Q: A phenylalanine sits on a helix beside an accessible strand edge in our target, a putative bacterial pterin-4-alpha-carbinolamine dehydratase.

The target sequence is: MTLKEKTCIPCKEGIDPLQKEHYSPLLSQLEHGWNVVDEKYLEKTFLFKNFEIALEFTNRIGEIAENEGHHPDIFLSWGKVVVTLFTHKINGLSESDFILASKLEAPFQECQN

The starting 64-residue minibinder is: GFLARDARIIIEDDGEDGEDRGSIEVVFRPEDAPSEAELRRMARRMLARQRRFMKHARIRIEIR

Here is the predicted structure of the unmutated complex.
Amino acid sequence: MTLKEKTCIPCKEGIDPLQKEHYSPLLSQLEHGWNVVDEKYLEKTFLFKNFEIALEFTNRIGEIAENEGHHPDIFLSWGKVVVTLFTHKINGLSESDFILASKLEAPFQECQN
Amino acid sequence: GFLARDARIIIEDDGEDGEDRGSIEVVFRPEDAPSEAELRRMARRMLARQRRFMKHARIRIEIR
């Protein structure tokens, strides 16, 4: 079962965040451009030709996040969307961060057409 | 320049304790910034499309 076929599951309090040896295989399953920052945030910058398309992407990934029950921080500017994923409950990365990230490539490709 | 001002729409979910949260921040450079009325219309349209994501959301509009 690939990451994009999985469903985000709420983290329980007290579970340790994923460390590098555990999140590195998950990161390798994602499309290019995903990076882990400070061993704590999963982040990608998406580029578009104008503001309207970047906004449409923002709206689409917001719907995906709501359906999964796992929400990113989204920074939208002209032609650019920066998505930052982080599990607040454990103050770090969970598998759900990587599952959600894996689902964003489809809307990205659709918005490039 | 110091006369260049950003305009921002900030939508924050103030969700329940320790639960999942998200945010959306939109930044316009001064040369691209819509009017305050247009920013309000845009924010309302975004919130209407994101209502499940943002059902506890606050909206701020900042012009710096």

How do they meet?

A: That phenylalanine, target Phe51, touches binder Val26, Phe28 and Met42. The binder's second strand pairs with the target backbone from Pro72 to Leu76, while its first helix lies against target Leu55, Asn59 and Glu66. All structures and outcomes here come from computer prediction, not from laboratory measurement.

Q: What happens with Gln50 to Asn and Phe53 to Ile, in the binder's helix?

A: Predicted affinity falls. Gln50 hydrogen-bonds to target Asn59 and Phe53 rests against target Glu66. The smaller replacements may not reach, but the variant has no reliable pose to confirm that.

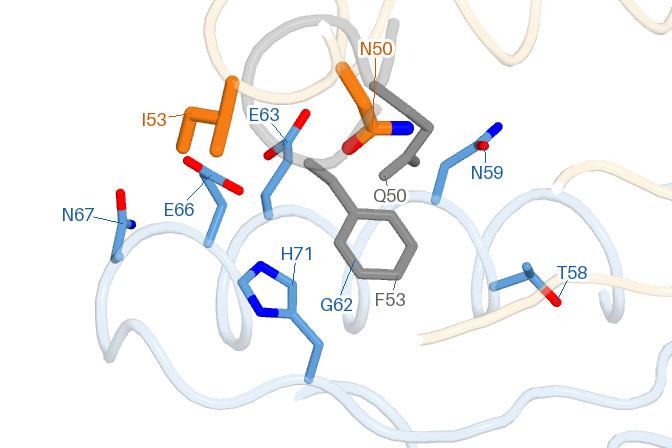
Gln50 to Asn and Phe53 to Ile near target Asn59 and Glu66, with old side chains gray, new ones orange and target residues blue. Only one of the repeated predictions is pictured each time, with dashes for its possible hydrogen bonds; only those that persist from model to model count as bonds in the text.

Q: And Glu25 to Asp with Phe28 to Glu, on the pairing strand?

A: Predicted affinity is lower. Glu25 lies against target Phe75, and Phe28 against target Phe51. The new contacts are uncertain, though a carboxylate is probably a poor substitute for a ring beside Phe51.

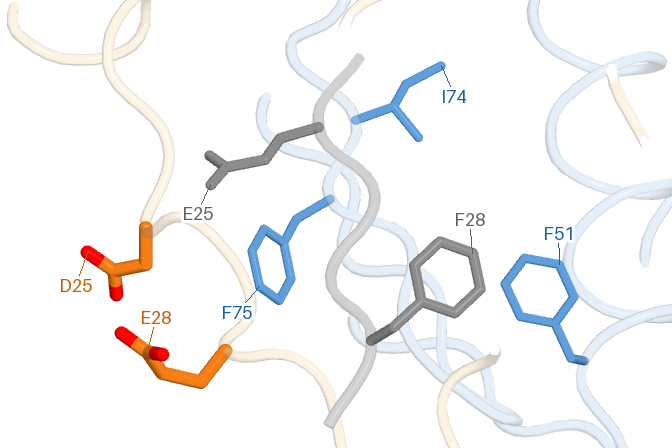
Glu25 to Asp and Phe28 to Glu, with target Phe51, Ile74 and Phe75.

Q: What about binder Glu25 to Phe alone?

A: It lowers predicted affinity. Besides touching target Phe75, Glu25 pairs through its backbone with target Ile74 and Leu76. A ring might seem suited to Phe75, but the variant cannot be placed reliably, leaving the loss unexplained.

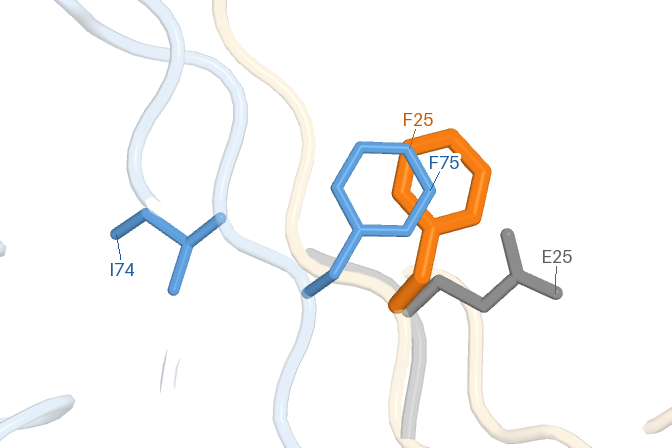
Glu25 to Phe beside target Ile74 and Phe75.

Q: Suppose the binder takes Arg21 to Thr in its loop and Ser23 to Ile in its strand?

A: Predicted affinity falls. Arg21 only grazes target His71 and His88, whereas Ser23 joins the backbone pairing and hydrogen-bonds to target Asp73. No clear pose emerges, but losing the serine hydroxyl is a plausible cost.

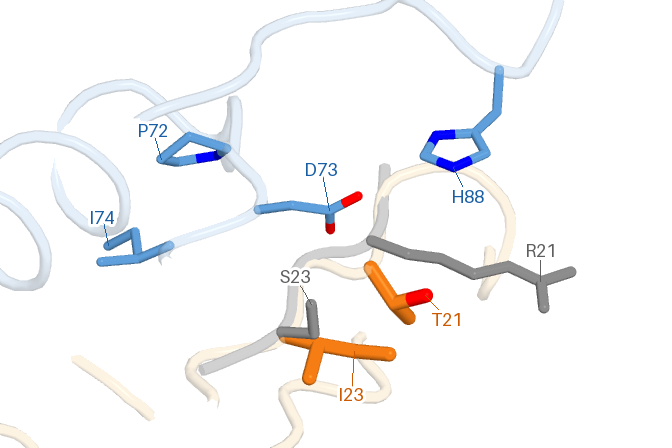
Arg21 to Thr and Ser23 to Ile, with target Pro72, Asp73, Ile74 and His88.

Q: How do binder Val26 to Pro and Gln50 to Phe fare?

A: Predicted affinity is far lower, and the pose is uncertain. Val26 nestles against target Phe51 and Leu76. Proline may distort the strand, while phenylalanine cannot replace Gln50's hydrogen bond to target Asn59.

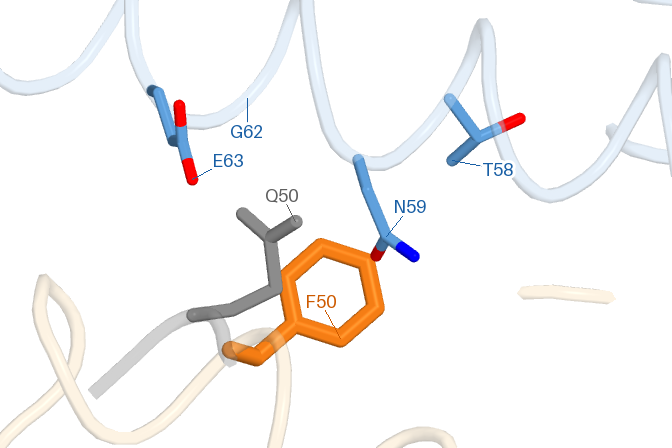
Gln50 to Phe near target Thr58, Asn59, Gly62 and Glu63.

Q: What does Asp14 to Phe do in the binder's loop?

A: Predicted affinity rises. Asp14 has no lasting contact, but Phe14 covers target Gly62, Ala65, Glu66 and His71, where the small glycine and alanine probably leave room for a ring. Binder Gln50 loses its bond to target Asn59, and binder Ile24 its contact with target Thr58. This becomes the working design.

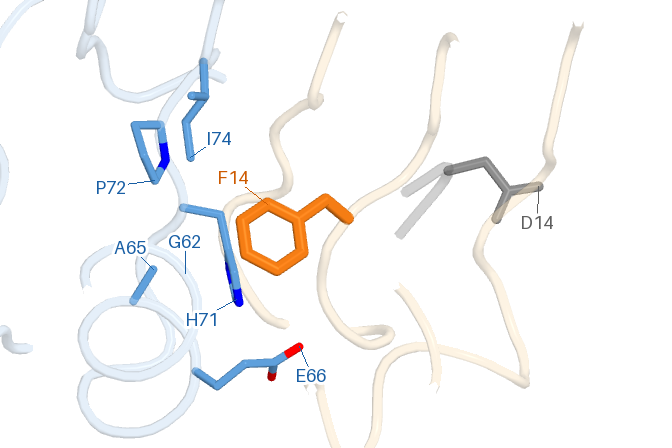
Asp14 to Phe, with target Gly62, Ala65, Glu66 and His71.

Q: From there, what about binder Phe14 to His and Arg52 to Phe?

A: Predicted affinity is lower. His14 does not hold the patch that Phe14 covers. In the helix, Phe52 touches target His71 but gives up the arginine's salt bridge and hydrogen bond to target Glu66. Either loss could matter.

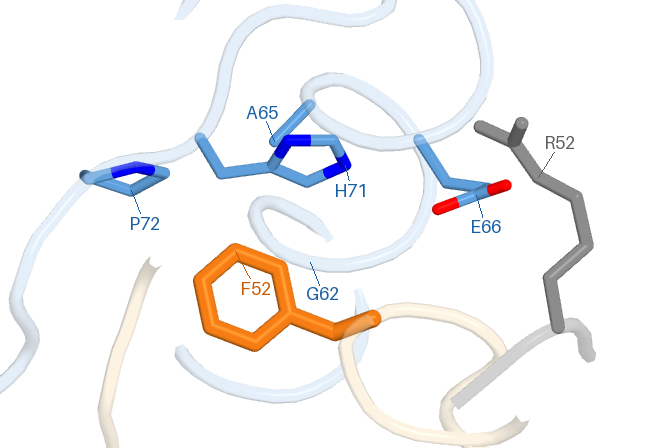
Arg52 to Phe near target Glu66 and His71.

Q: And binder Gln50 to Asn by itself?

A: Predicted affinity falls sharply. In the working design, Gln50 lies against target Gly62 and Glu66 and hydrogen-bonds to the backbone of target Glu63. Asparagine, one carbon shorter, may not reach in this arrangement, though its placement is unresolved.

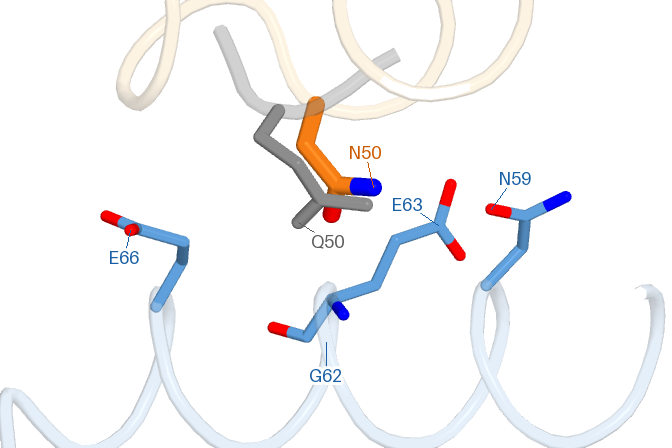
Gln50 to Asn, with target Asn59, Gly62, Glu63 and Glu66.

Q: What of Gln50 to Ala with Arg52 to Glu, on the same helix?

A: Predicted affinity is much lower, with no dependable pose. Alanine lacks Gln50's hydrogen-bonding amide, and Glu52 would turn a salt bridge with target Glu66 into a likely repulsion.

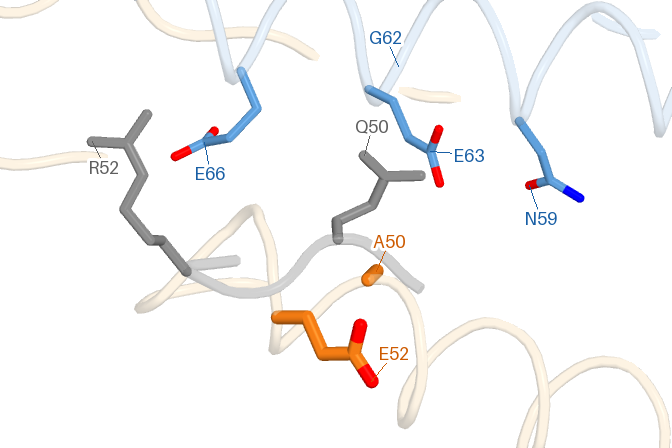
Gln50 to Ala and Arg52 to Glu near target Glu63 and Glu66.

Q: How about Gln50 to Asn with Phe53 to Trp?

A: Predicted affinity is higher, and both mutations join the working design. Binder Phe53 only brushes target Glu66, but Trp53 spreads across target Gly62, Ala65, Glu66, His71 and Pro72, taking over most of binder Phe14's patch. Asn50 makes only glancing contact. Since that mutation alone is harmful, the gain points to tryptophan, whose larger ring presumably fills the hollow better.

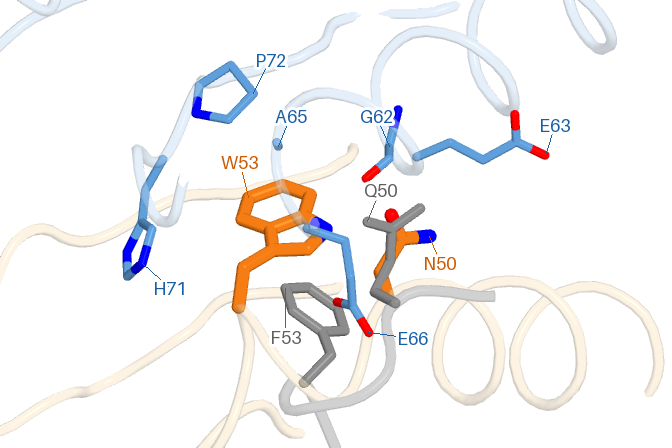
Gln50 to Asn and Phe53 to Trp, with target Gly62, Ala65, Glu66, His71 and Pro72.

Q: What follows from Asp6 to Glu and Gly15 to Pro, in the binder's loops?

A: Predicted affinity rises greatly, and both are kept. Neither position has a steady target contact before or after, so contacts do not explain it. Proline might stiffen its loop, but the two mutations are not tested separately.

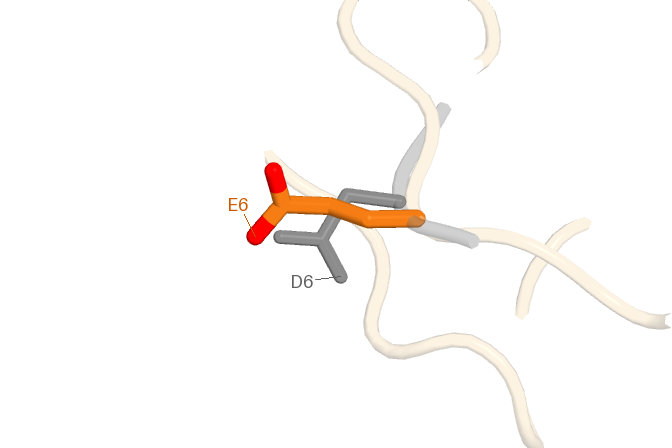
Asp6 to Glu, with no target residue close enough to draw.

Q: And binder Val26 to Ala with Trp53 to Ile?

A: Predicted affinity falls steeply. Ala26 still touches target Leu76 but loses target Phe51, and Ile53 makes none of the tryptophan's contacts around target Gly62 and His71. Binder Asp20 gains hydrogen bonds to His71, apparently too little to offset the lost packing.

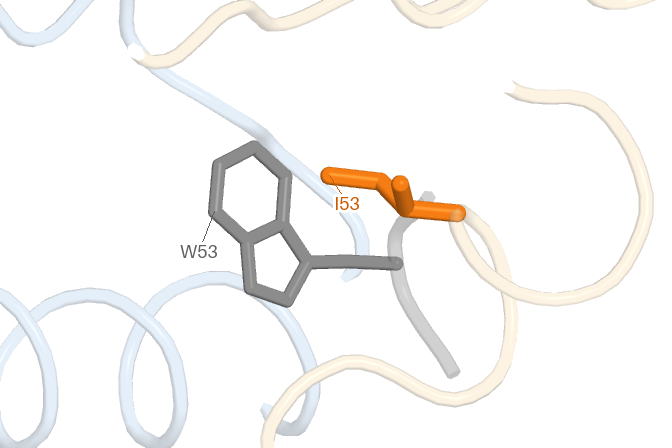
Trp53 to Ile, with no target residue within drawing range.

Q: What about binder Met46 to Ile and Met54 to Leu?

A: Predicted affinity rises, and the working design takes both. In the helix, Met46 skims target Leu55 and Thr58, whereas Ile46 settles against Leu55, a natural hydrophobic partner. Loop position 54 has no steady contact either way. Binder Asp20 also gains a hydrogen bond to the backbone of target His71, so the credit cannot be assigned to one change.

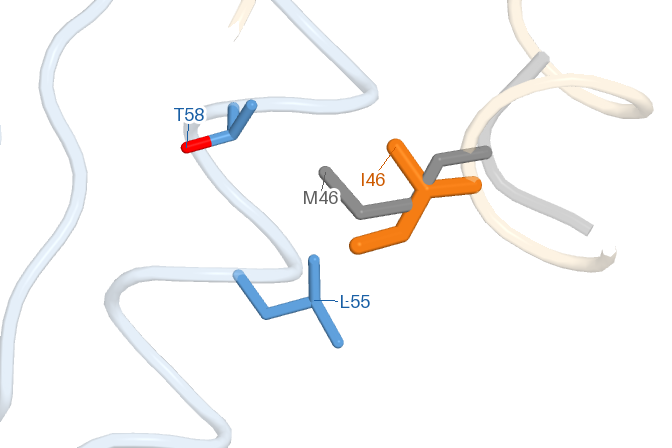
Met46 to Ile beside target Leu55 and Thr58.

Q: What does Gly18 to Ala do in the binder's loop?

A: Predicted affinity is lower. A faint contact with target Lys89 becomes a faint one with target His88. Binder Glu19 gains a salt bridge to Lys89, while binder Asp20 loses its hydrogen bond to target His70. The loop may need glycine's flexibility to sit well.

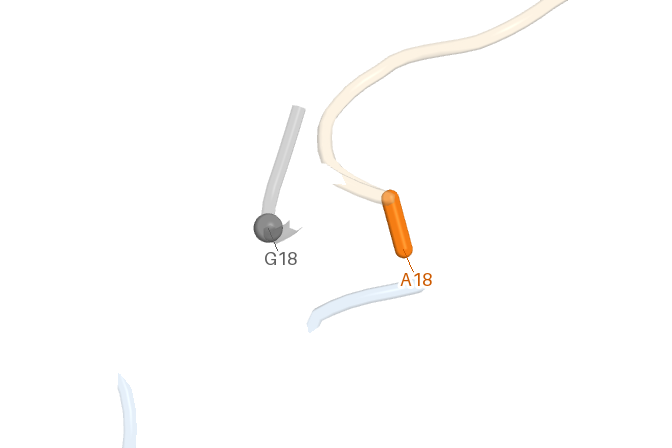
Gly18 to Ala, with no target residue near enough to show.

Q: How do binder Ile24 to Arg and Trp53 to Phe fare?

A: Predicted affinity falls a long way, and the pose is unresolved. Ile24 fits against target Thr58 and Ile74, where arginine would probably bury a charge. Phenylalanine also offers less surface than tryptophan to the hollow by target Gly62.

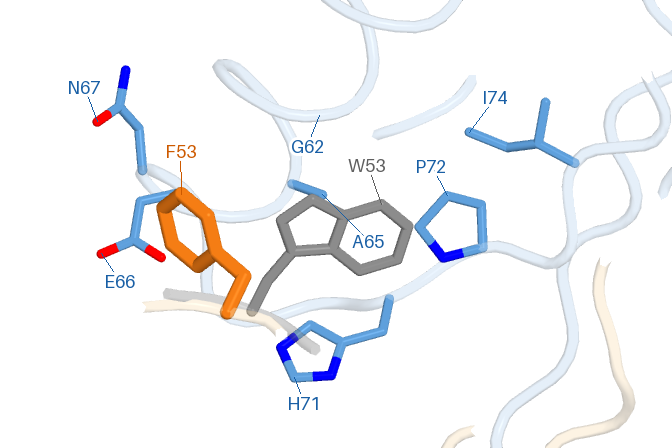
Trp53 to Phe, with target Gly62, Ala65, Glu66 and His71.

Q: And binder Asp20 to Thr with Trp53 to Tyr?

A: Predicted affinity is far lower. Tyr53 touches the same residues as tryptophan and adds a hydrogen bond to the backbone of target Pro72. Thr20, however, loses the aspartate's hydrogen bonds to target His70 and His71. That suggests the loop is responsible, although the smaller ring may contribute.

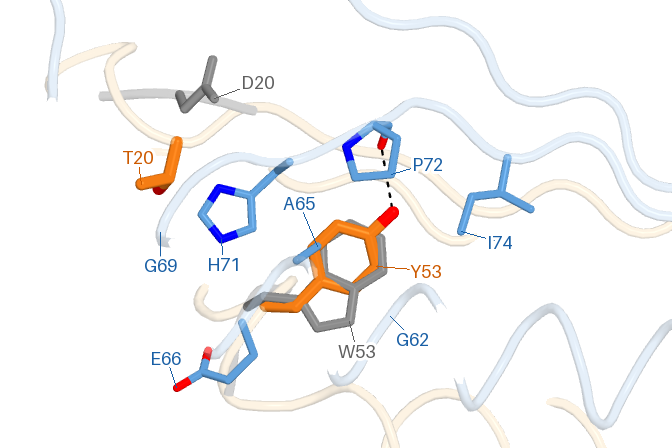
Asp20 to Thr and Trp53 to Tyr near target Glu66, His71 and Pro72.

Q: What happens with binder Val26 to Glu and Arg52 to Trp?

A: There is a large fall in predicted affinity, with no trustworthy pose. Glutamate would bring a charge to valine's nonpolar partners, target Phe51 and Leu76, while Trp52 removes a positive charge beside target Glu66. Both could hurt.

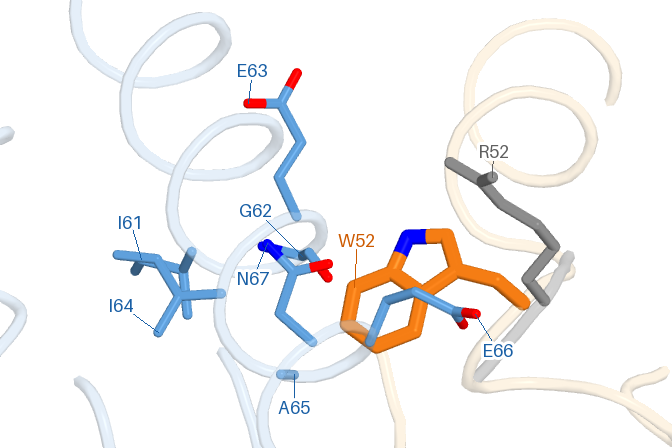
Arg52 to Trp, with target Gly62, Glu63 and Glu66.

Q: And binder Gly22 to Phe with Phe28 to Val?

A: Predicted affinity is much lower. Gly22, just before the strand, lightly touches target His71, Pro72 and Asp73, so a ring may crowd them. Valine may fall short of target Phe51, which Phe28 reaches. The variant's placement is too uncertain to confirm either idea.

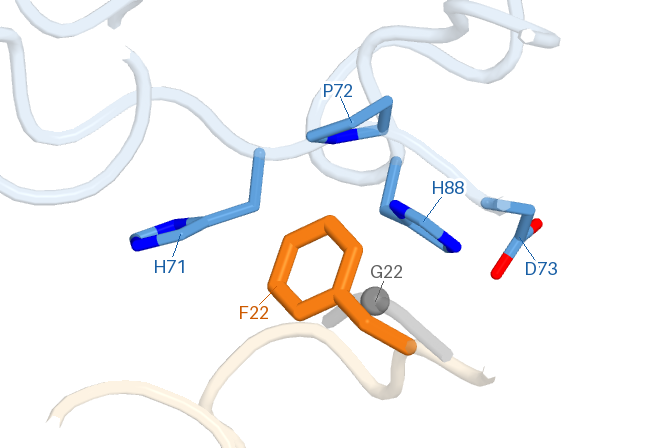
Gly22 to Phe near target His71, Pro72, Asp73 and His88.

Q: Which design comes out best overall?

A: The one carrying Asp6 to Glu, Asp14 to Phe, Gly15 to Pro, Met46 to Ile, Gln50 to Asn, Phe53 to Trp and Met54 to Leu. Its predicted affinity is far higher than the starting design's, and its interface is modelled with confidence.

Its sequence is: GFLAREARIIIEDFPEDGEDRGSIEVVFRPEDAPSEAELRRMARRILARNRRWLKHARIRIEIR

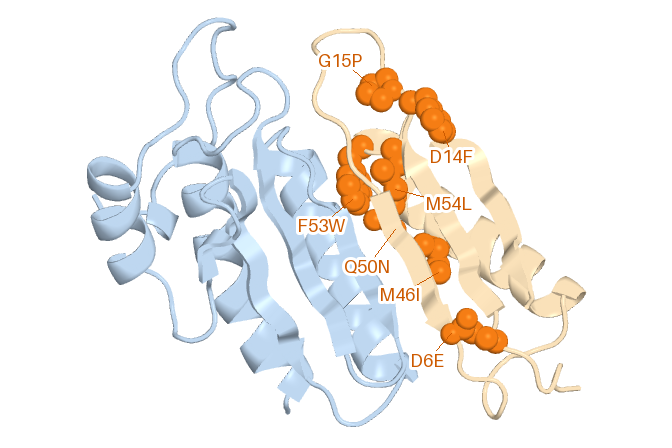
The whole final complex, with the target pale blue, the binder pale orange and side chains that differ from the start as orange spheres.

Q: So what does this target want from a binder?

A: The predictions favor a strand, binder residues 23 to 28, paired with the target backbone from Pro72 to Leu76. It offers a hydroxyl, Ser23, to target Asp73, and hydrophobic Ile24, Val26 and Phe28 to target Ile74, Leu76 and Phe51.

On the binder's helix, they favor a large aromatic, Trp53, over target Gly62, Ala65 and His71, supported by nonpolar Met42 and Ile46 against target Phe51 and Leu55. Binder Arg49 and Arg52 face the acidic target Glu63 and Glu66. Binder Asn50 hydrogen-bonds to target Asn59, but fares well only alongside Trp53. In the binder's loop, they favor Gly18 and an Asp20 bonded to target His70 and His71. The binder's Glu6 and Pro15, as a pair, help without steady contact.

They disfavor charges or proline at the strand's hydrophobic positions, smaller side chains at binder positions 26, 28 and 53, and bulk at 22 or 25. Most of those warnings come from paired mutations, so each is less certain on its own.